Redesigning a minibinder against ribonuclease VapC

The target is ribonuclease VapC from Mycobacteriales: MADKLTRVAVDTSVILDFLIADDRAKADRAEHLLKGHSDRYTVLLPAIVIAEIAGAPTVRGHHLPKDDREERIAKALGWIRRSNFMVAELSERTARRAAEIAVEHQLKGPDATVLATAEQWGCTHLYASDGDHTKCDGKFGFKISEPDDPPPPELTLETELQRRADEAQGDG

The starting binder is: SQDEEDRALLELLADKMLRSTVEESVEAANAVLEYIPNHRLYADFLTRYIADLRASGSKNRAYLRGLEDIRDEARRRAAQ

Predicted complex (target, then binder):
């Protein structure tokens, strides 16, 4: 069943847009994309993304209390585990292809690795919000873009709790 | 069904806690306790959520205790 869905690769930048939610529009787009996993497509994470998330300054949140900073990494890694995304391990063949991409497109190793992974695993799309990736659109056998705008707002925890509170009061 | 609605609420809670501070996460989990009729389902959810946090490297004792207290209260209500 899952093997019949198209594969879409997701870069660290999109995961961070979702987790950090500094920019609401980007967070909403990333959320809509990630919630499509196992339904509209299979989300593929290049394995390096897991390490990049743990090391990202925005996840570490230096502007936040120390307890929050340490817990954000644990929450993020736990979420990845629960989401059951397809995690693509890096083979030597893919690493060598990434090296070619890095030289040809003037990219850092991790960025090139994400592209090589999307290519090797037959992804139809790479979603990234990083300009170094999106400027490569049209240069590979898959589309490269930021996530699409979401449909009209979905339910949130707050709206659902308010709905239940209204039902309990009978004032609706 | 009510169980399906409660499972959907818990998915919303998990998303909120993922993107919130420790304090906001405990507040959200407390709020859910007051509006989720299936307390056993909630206690089981929190048991797994806490285990996953620990397995993922959480060492924040105040946060884990806050969630455990809510889990324990949900367990207590489920036993009534």

All structures and binding effects described here are computed; none comes from a measurement.

Design 1. The binder receives Gln2Lys, Leu18Gln and Ala28Gln. Gln2 and Ala28 only graze target Arg164 and Leu157, respectively, while Leu18 nestles among target Phe18, Leu19, Lys75 and Trp79. Once these mutations are made, the binder is predicted to bind far more loosely, and the starting binder remains the parent sequence. No reliable complex emerges. A polar amide in a largely greasy patch makes Leu18Gln the likeliest culprit, though it is not tested alone.

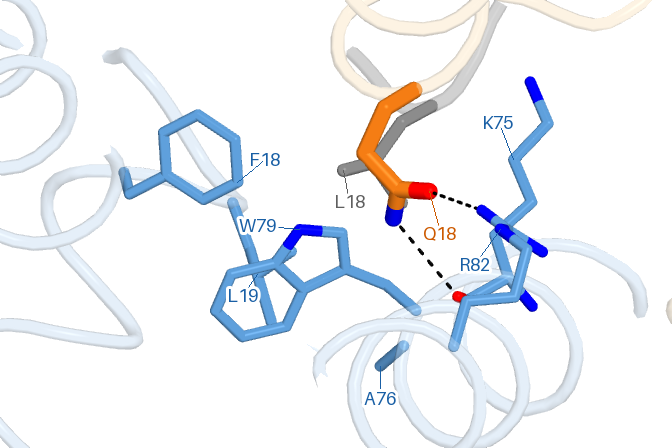
Leu18Gln near target Phe18, Leu19, Lys75 and Trp79, with the old side chain gray, the new one orange and target residues blue. These views use one predicted model apiece and draw its polar contacts as dashes; a bond that most other predictions lack is treated as absent in the text.

Design 2. Leu53Phe and Tyr63Thr alter helices 3 and 4. Both original residues lean on target Lys75, and Tyr63 also covers Glu71. With this pair, the binder is expected to hold the target much less firmly. Its placement becomes uncertain. Phenylalanine may crowd the site, while threonine may be too short to replace the tyrosine ring.

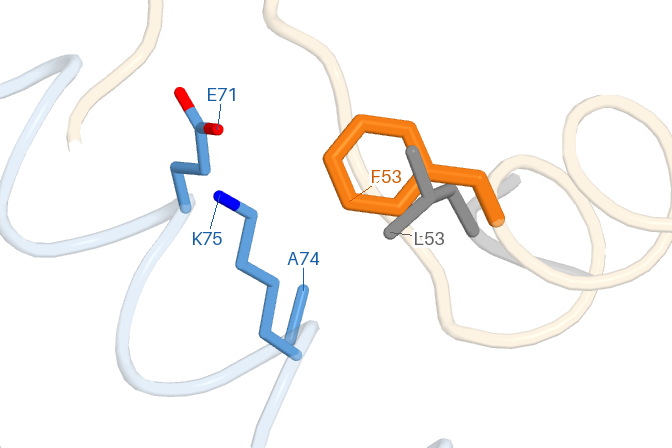
Leu53Phe beside target Glu71, Ala74 and Lys75.

Design 3. Asp52Pro and Ser56Thr both fall in helix 3. Asp52 forms salt bridges with target Arg81 and Arg82; Ser56 sits against target Ala74 and Leu77 and hydrogen-bonds to Arg81 and the Gly78 backbone. Predicted engagement of the target wanes sharply, with no dependable docking. Proline removes the charge and probably distorts the helix, and threonine's extra methyl may fit poorly.

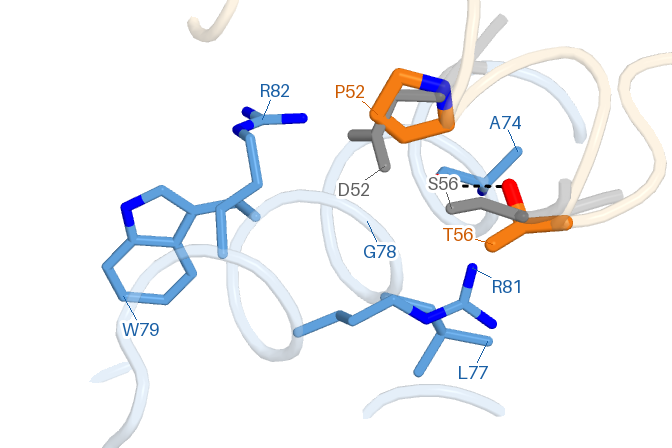
Asp52Pro and Ser56Thr with target Ala74, Leu77, Gly78, Arg81 and Arg82.

Design 4. The mutations are Leu12Ala and Ser58Pro. Leu12, in helix 1, lies along target Leu155, Thr156, Leu157 and Glu160, and the loop residue Ser58 hydrogen-bonds to target Glu71. Per the model, the pair probably impairs recognition severely. The binder finds no well-defined position. Alanine offers less contact surface, and proline removes a hydroxyl while constraining the loop; either could be responsible.

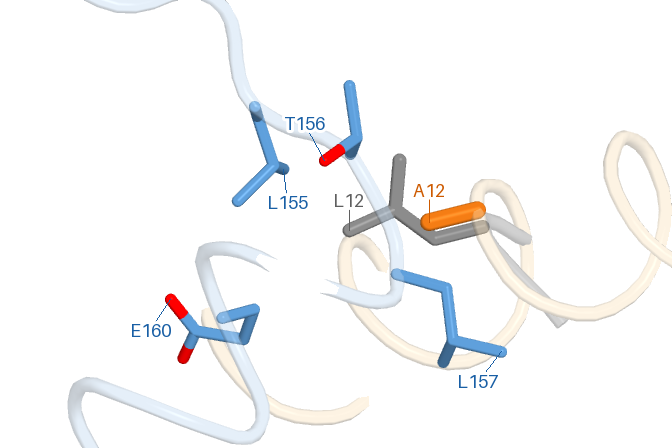
Leu12Ala next to target Leu155, Thr156, Leu157 and Glu160.

Design 5. Leu9His and Tyr63His replace a helix 1 leucine touching target Glu160 and Arg164 and the tyrosine over target Glu71 and Lys75. With both in place, predicted binding is stronger, and this becomes the parent sequence. His63 keeps the tyrosine's contacts and adds a hydrogen bond to Glu71, a plausible source of the gain. His9 has no persistent partner, and binder Glu5 and Asp6 release target Arg163 and Arg164. Meanwhile binder Leu12, Asp52 and Leu53 gain contact with target Glu158, Arg81 and Ala74, respectively.

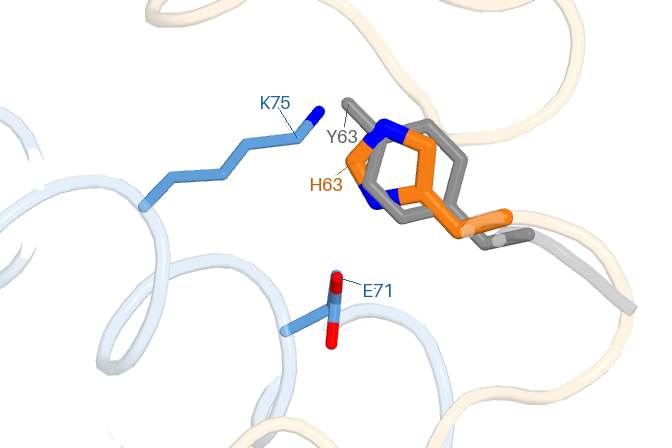
Tyr63His with target Glu71 and Lys75, the old binder superposed on the new pose.

Design 6. Next come Val22Pro and His63Phe. Val22, in helix 2, touches target Glu71 and hydrogen-bonds through its backbone to target Asp68; His63 hydrogen-bonds to Glu71. The variant shows greatly reduced binding in the prediction and cannot be placed with confidence. Proline has no backbone NH and phenylalanine no side-chain donor, so both bonds to these acids are probably forfeited.

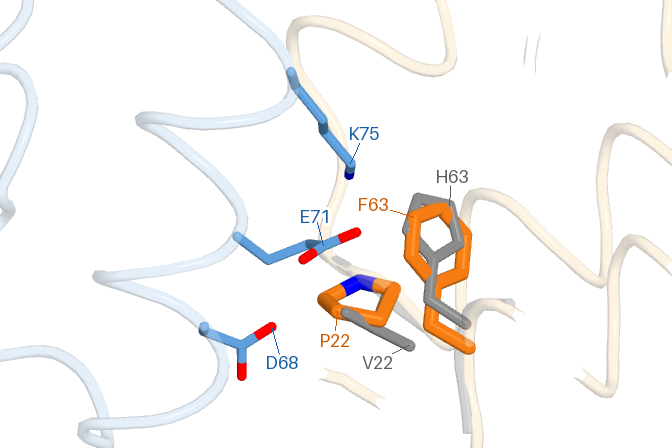
Val22Pro and His63Phe, overlaid on the parent's pose, with target Asp68, Glu71 and Lys75.

Design 7. This design combines Met17Glu, Asp52Thr and Leu53Tyr. The Met17 backbone hydrogen-bonds to target Lys75, Asp52 lies against target Arg81 and pairs with Arg82, and Leu53 contacts target Ala74 and Lys75. With all three introduced, the binder is modelled to bind far more loosely. No convincing complex forms. Lost charge at 52 and excess bulk at 53 are reasonable suspects, but the effects cannot be separated.

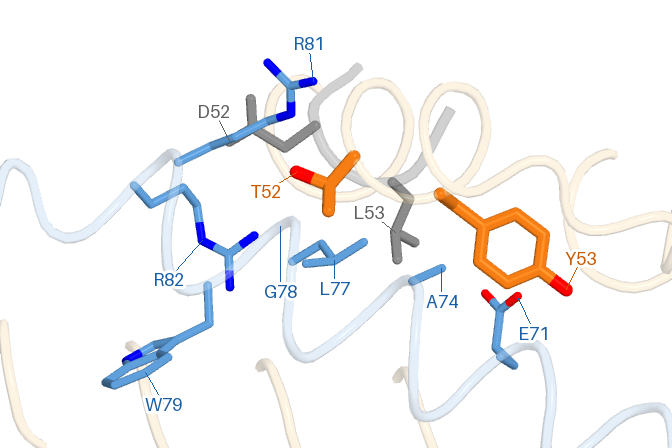
Asp52Thr and Leu53Tyr, overlaid on the parent's pose, near target Ala74, Gly78, Arg81 and Arg82.

Design 8. Met17Leu accompanies His63Phe. Both original residues meet target Lys75, Met17 through its backbone, and His63 also hydrogen-bonds to target Glu71. With these mutations, the binder is predicted to hold the target much less firmly. Leu17 preserves the backbone bond. Phe63 still covers Glu71 and Lys75 but cannot hydrogen-bond, and binder Leu12 slips off target Glu158. The missing bond probably contributes, though it may not explain so large a drop.

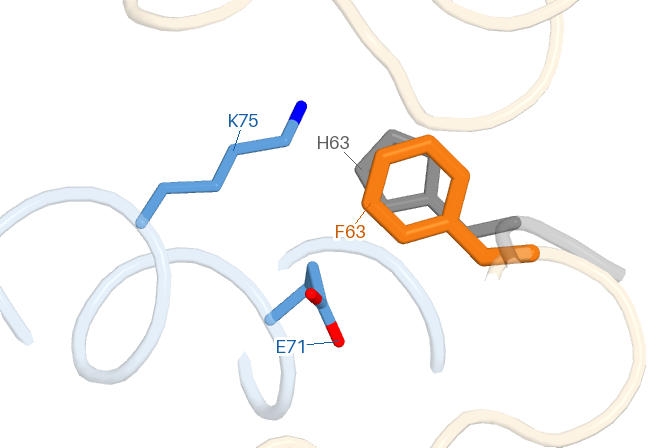
His63Phe against target Glu71 and Lys75.

Design 9. Glu4Ala changes a helix 1 residue with no lasting target contact, and Ser20Gln a loop residue whose backbone hydrogen-bonds to target Lys75. Computed engagement of the target intensifies, and both mutations join the parent sequence. Ala4 stays out of contact and Gln20 keeps the backbone bond. Binder Arg19 now rests on target Ala21, giving up its packing against Phe18 and its salt bridge to Glu31. These contacts do not readily explain the gain.

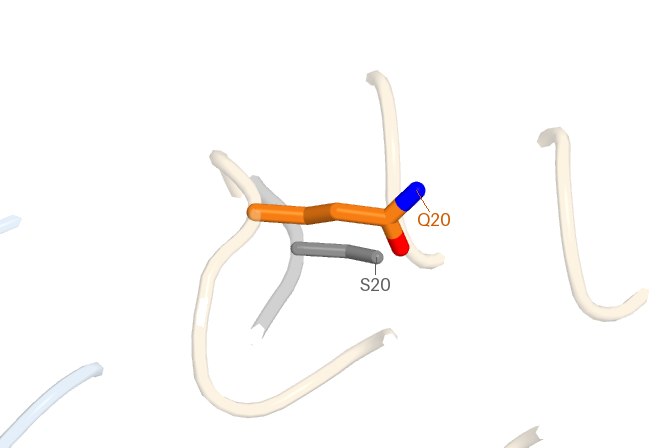
Ser20Gln, with no target residue near enough to draw.

Design 10. Asn60Arg and His63Glu both concern target Glu71, which the loop residue Asn60 touches and His63 hydrogen-bonds to. According to the model, recognition is probably badly impaired. The binding mode is unresolved. Glu63 would set a negative charge beside Glu71, and the long arginine, although suitably charged, evidently does not compensate.

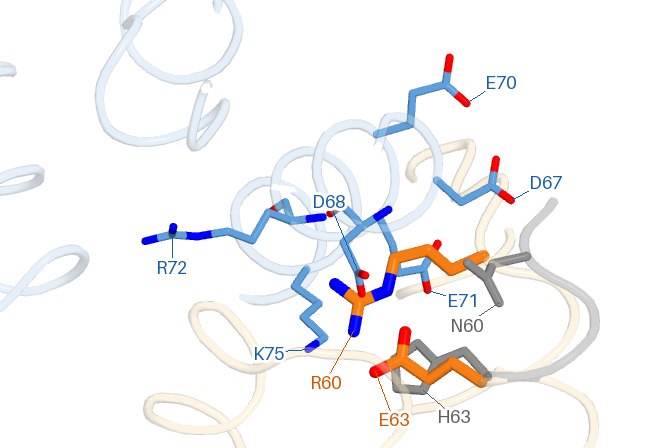
Asn60Arg and His63Glu, overlaid on the parent's pose, near target Asp67, Asp68, Glu71 and Lys75.

Design 11. Lys59Glu is paired with His63Phe. Lys59, in the loop, just brushes target Glu71, the hydrogen-bond partner of His63. With the pair in place, predicted binding is weaker than for the parent sequence. Glu59 remains peripheral, and Phe63 retains the packing without the bond. That again suggests a donor is useful here, although the charge reversal near Glu71 may also cost something.

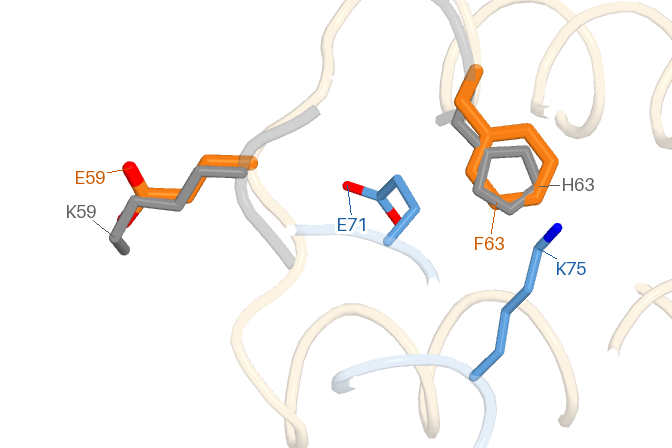
Lys59Glu and His63Phe with target Glu71 and Lys75.

Design 12. Asp52Asn and Leu53Ile are conservative substitutions in helix 3. In the current parent, Asp52 lies against target Arg81 and Arg82, and Leu53 against target Ala74 and Lys75. The variant shows much poorer predicted binding, with no trustworthy placement. Asparagine gives up the charge that complements the arginines, while isoleucine branches nearer the backbone and may suit both helix and surface less well.

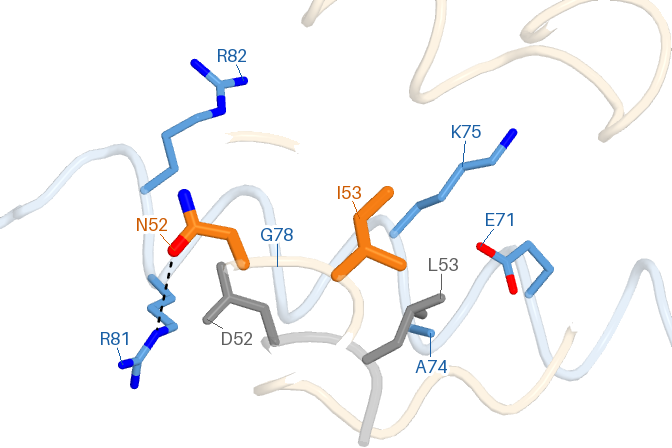
Asp52Asn and Leu53Ile near target Ala74, Lys75, Arg81 and Arg82.

Design 13. Met17Leu and Leu53Ile are tried together. Met17 makes its backbone bond to target Lys75, and Leu53 touches that lysine and Ala74. Once both are substituted, the binder is expected to bind far more loosely. Docking is again unreliable. Since both residues stay hydrophobic, shape probably matters, but each mutation has also appeared in another weakened design, so neither can be singled out.

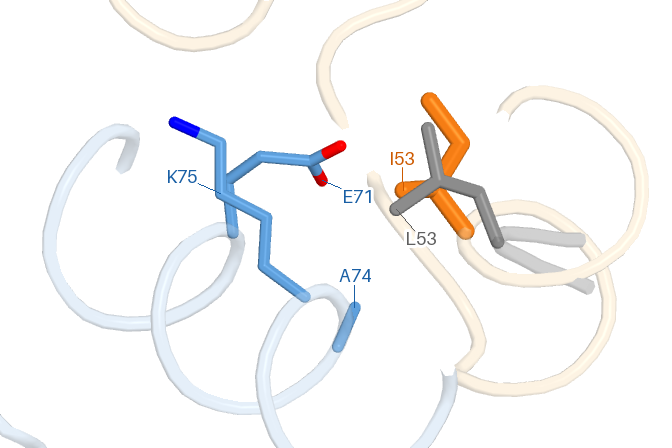
Leu53Ile, overlaid on the parent's pose, with target Glu71, Ala74 and Lys75.

Design 14. Ser25Ala and Ser56Glu replace two hydroxyls. Ser25, in helix 2, hydrogen-bonds to target Lys75, and Ser56 to target Arg81 and the Gly78 backbone. With these changes, the modelled binder holds the target much less firmly. Ala25 loses contact. Glu56 still touches target Ala74 and Leu77 and forms a salt bridge with Arg81, but misses Gly78. The new ion pair apparently cannot replace the serines' short hydrogen bonds.

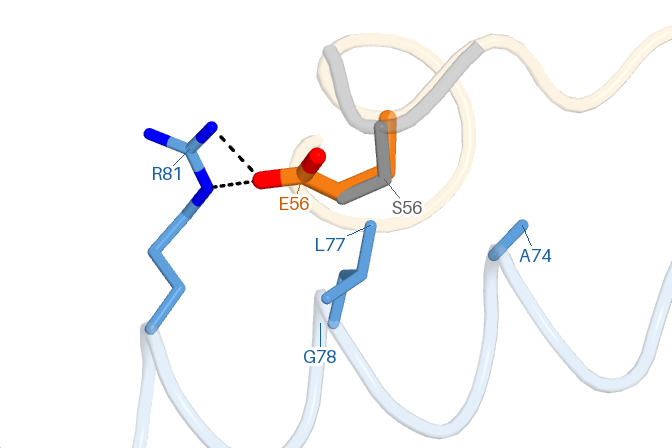
Ser56Glu among target Ala74, Leu77, Gly78 and Arg81.

Design 15. Ala14Leu and Asp15Glu enlarge neighbors in helix 1. Ala14 skims target Arg82; Asp15 touches target Phe18 and pairs with Lys35, close to the like-charged Glu31. Predicted engagement falls steeply. Leu14 adds no substantial contact, and Glu15 keeps both charged neighbors but leaves Phe18. The binder shifts, and its Arg19 loses target Ala21, suggesting that the extra bulk displaces the helix.

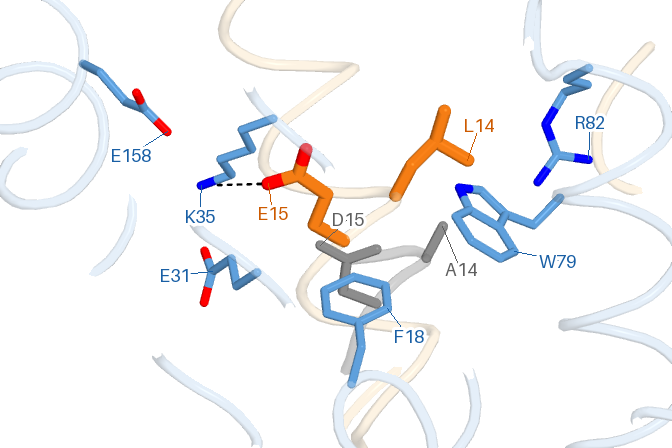
Ala14Leu and Asp15Glu near target Phe18, Glu31, Lys35 and Arg82.

Design 16. Ala8Arg, Leu12Lys and Leu18Val all lie in helix 1. In this parent, neither Ala8 nor Leu12 touches the target consistently, while Leu18 contacts target Phe18, Leu19, Lys75 and Trp79. Per the model, the trio probably enhances recognition, and it passes into the parent sequence. Lys12 forms salt bridges with target Glu31 and Glu158, and binder Asp15 gains a hydrogen bond to Trp79. Val18 retains only Leu19 and Lys75, and Arg8 has no steady partner. Putting a positive charge between target acids is the most appealing explanation, though it is not isolated.

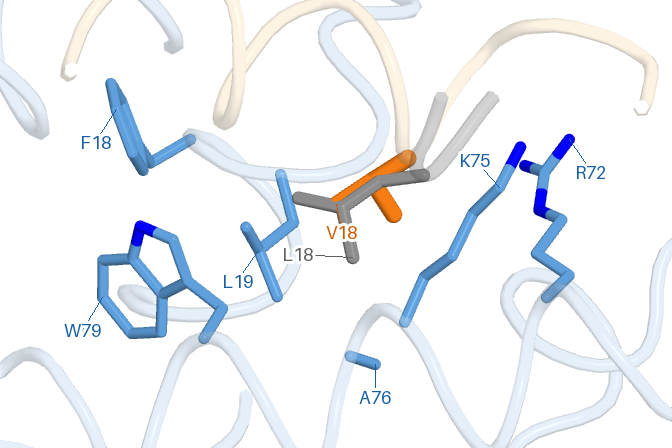
Leu18Val with target Phe18, Leu19, Lys75 and Trp79.

Design 17. Val18Phe and Ser56Gln enlarge the valine touching target Leu19 and Lys75 and the serine bonded to target Gly78 and Arg81. With both present, predicted binding is far weaker than for the parent sequence. Binder Phe18 additionally reaches target Arg72 and Ala76, but Gln56 keeps only Ala74. The binder moves, its Asp15 losing target Lys35 and Trp79 and its Asp52 losing contact with Arg81. The larger side chains probably prevent close seating.

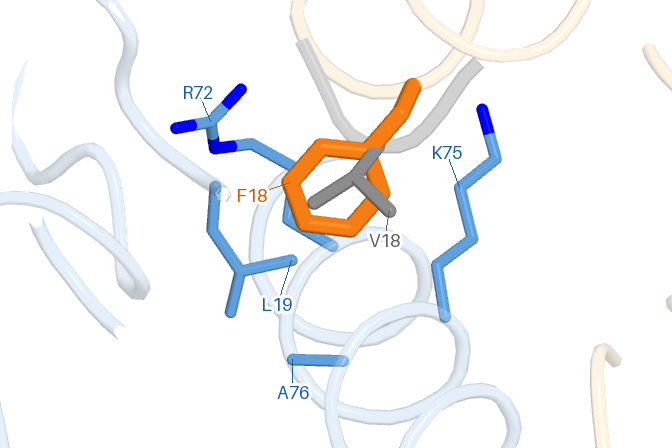
Val18Phe with target Leu19, Arg72, Lys75 and Ala76.

Design 18. Ser56Gly and His63Phe replace the serine that hydrogen-bonds to target Gly78 and Arg81 and the histidine that hydrogen-bonds to target Glu71. The variant shows reduced binding in the model. Those bonds disappear: Gly56 only grazes target Ala74 and Leu77, and Phe63 keeps just its packing. Binder Ala55 also loses its backbone bond to Arg81. Binder Asp52 gains Gly78 contact and an Arg81 salt bridge, which apparently fall short of compensating.

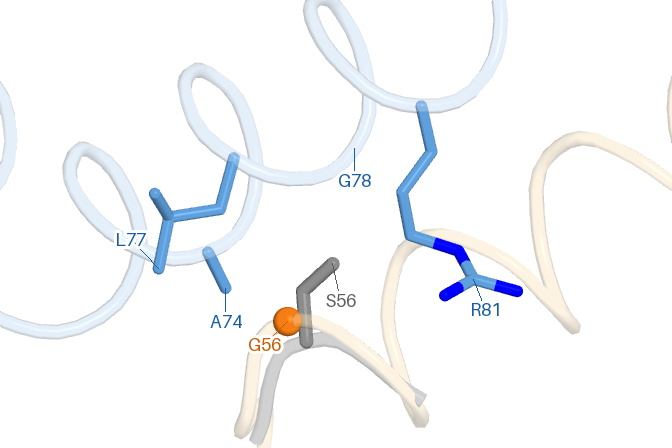
Ser56Gly beside target Ala74, Leu77, Gly78 and Arg81.

The best sequence is design 16, carrying Glu4Ala, Ala8Arg, Leu9His, Leu12Lys, Leu18Val, Ser20Gln and Tyr63His. It has a confidently modelled interface and is predicted to bind far better than the starting binder: SQDAEDRRHLEKLADKMVRQTVEESVEAANAVLEYIPNHRLYADFLTRYIADLRASGSKNRAHLRGLEDIRDEARRRAAQ

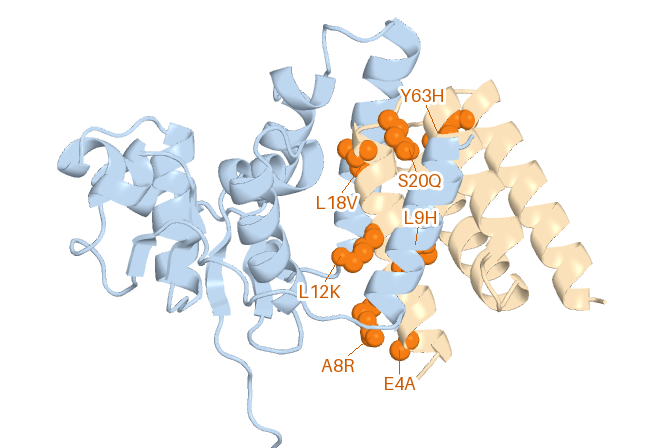
The final complex, with the target pale blue, the binder pale orange and side chains that differ from the start as orange spheres.

The predictions favor a binder fitted closely to the target helix running from Asp68 to Arg82, although mutations always came in groups, so individual preferences are inferences. Target Lys75 is the hub, hydrogen-bonded by the backbone of binder residues 17 and 20 and by Ser25. Target Glu71 appears to want hydrogen-bond donors, supplied by binder Ser58 and His63, and target Asp68 a free backbone NH at binder position 22. In binder helix 3, the favored set is an aspartate at 52 facing target Arg81 and Arg82, a leucine at 53 and a small hydroxyl at 56. In helix 1, it is a lysine at 12 between target Glu31 and Glu158, a short acid at 15 for target Lys35 and Trp79, and a modest aliphatic residue at 18.

The predictions argue against prolines at binder positions 22, 52 and 58, phenylalanine or an acid at 63, aromatic or beta-branched residues at 53, and extra bulk at 14, 15, 18 and 56. Above all, they disfavor trading the short hydrogen bonds along the central target helix for larger side chains or new salt bridges.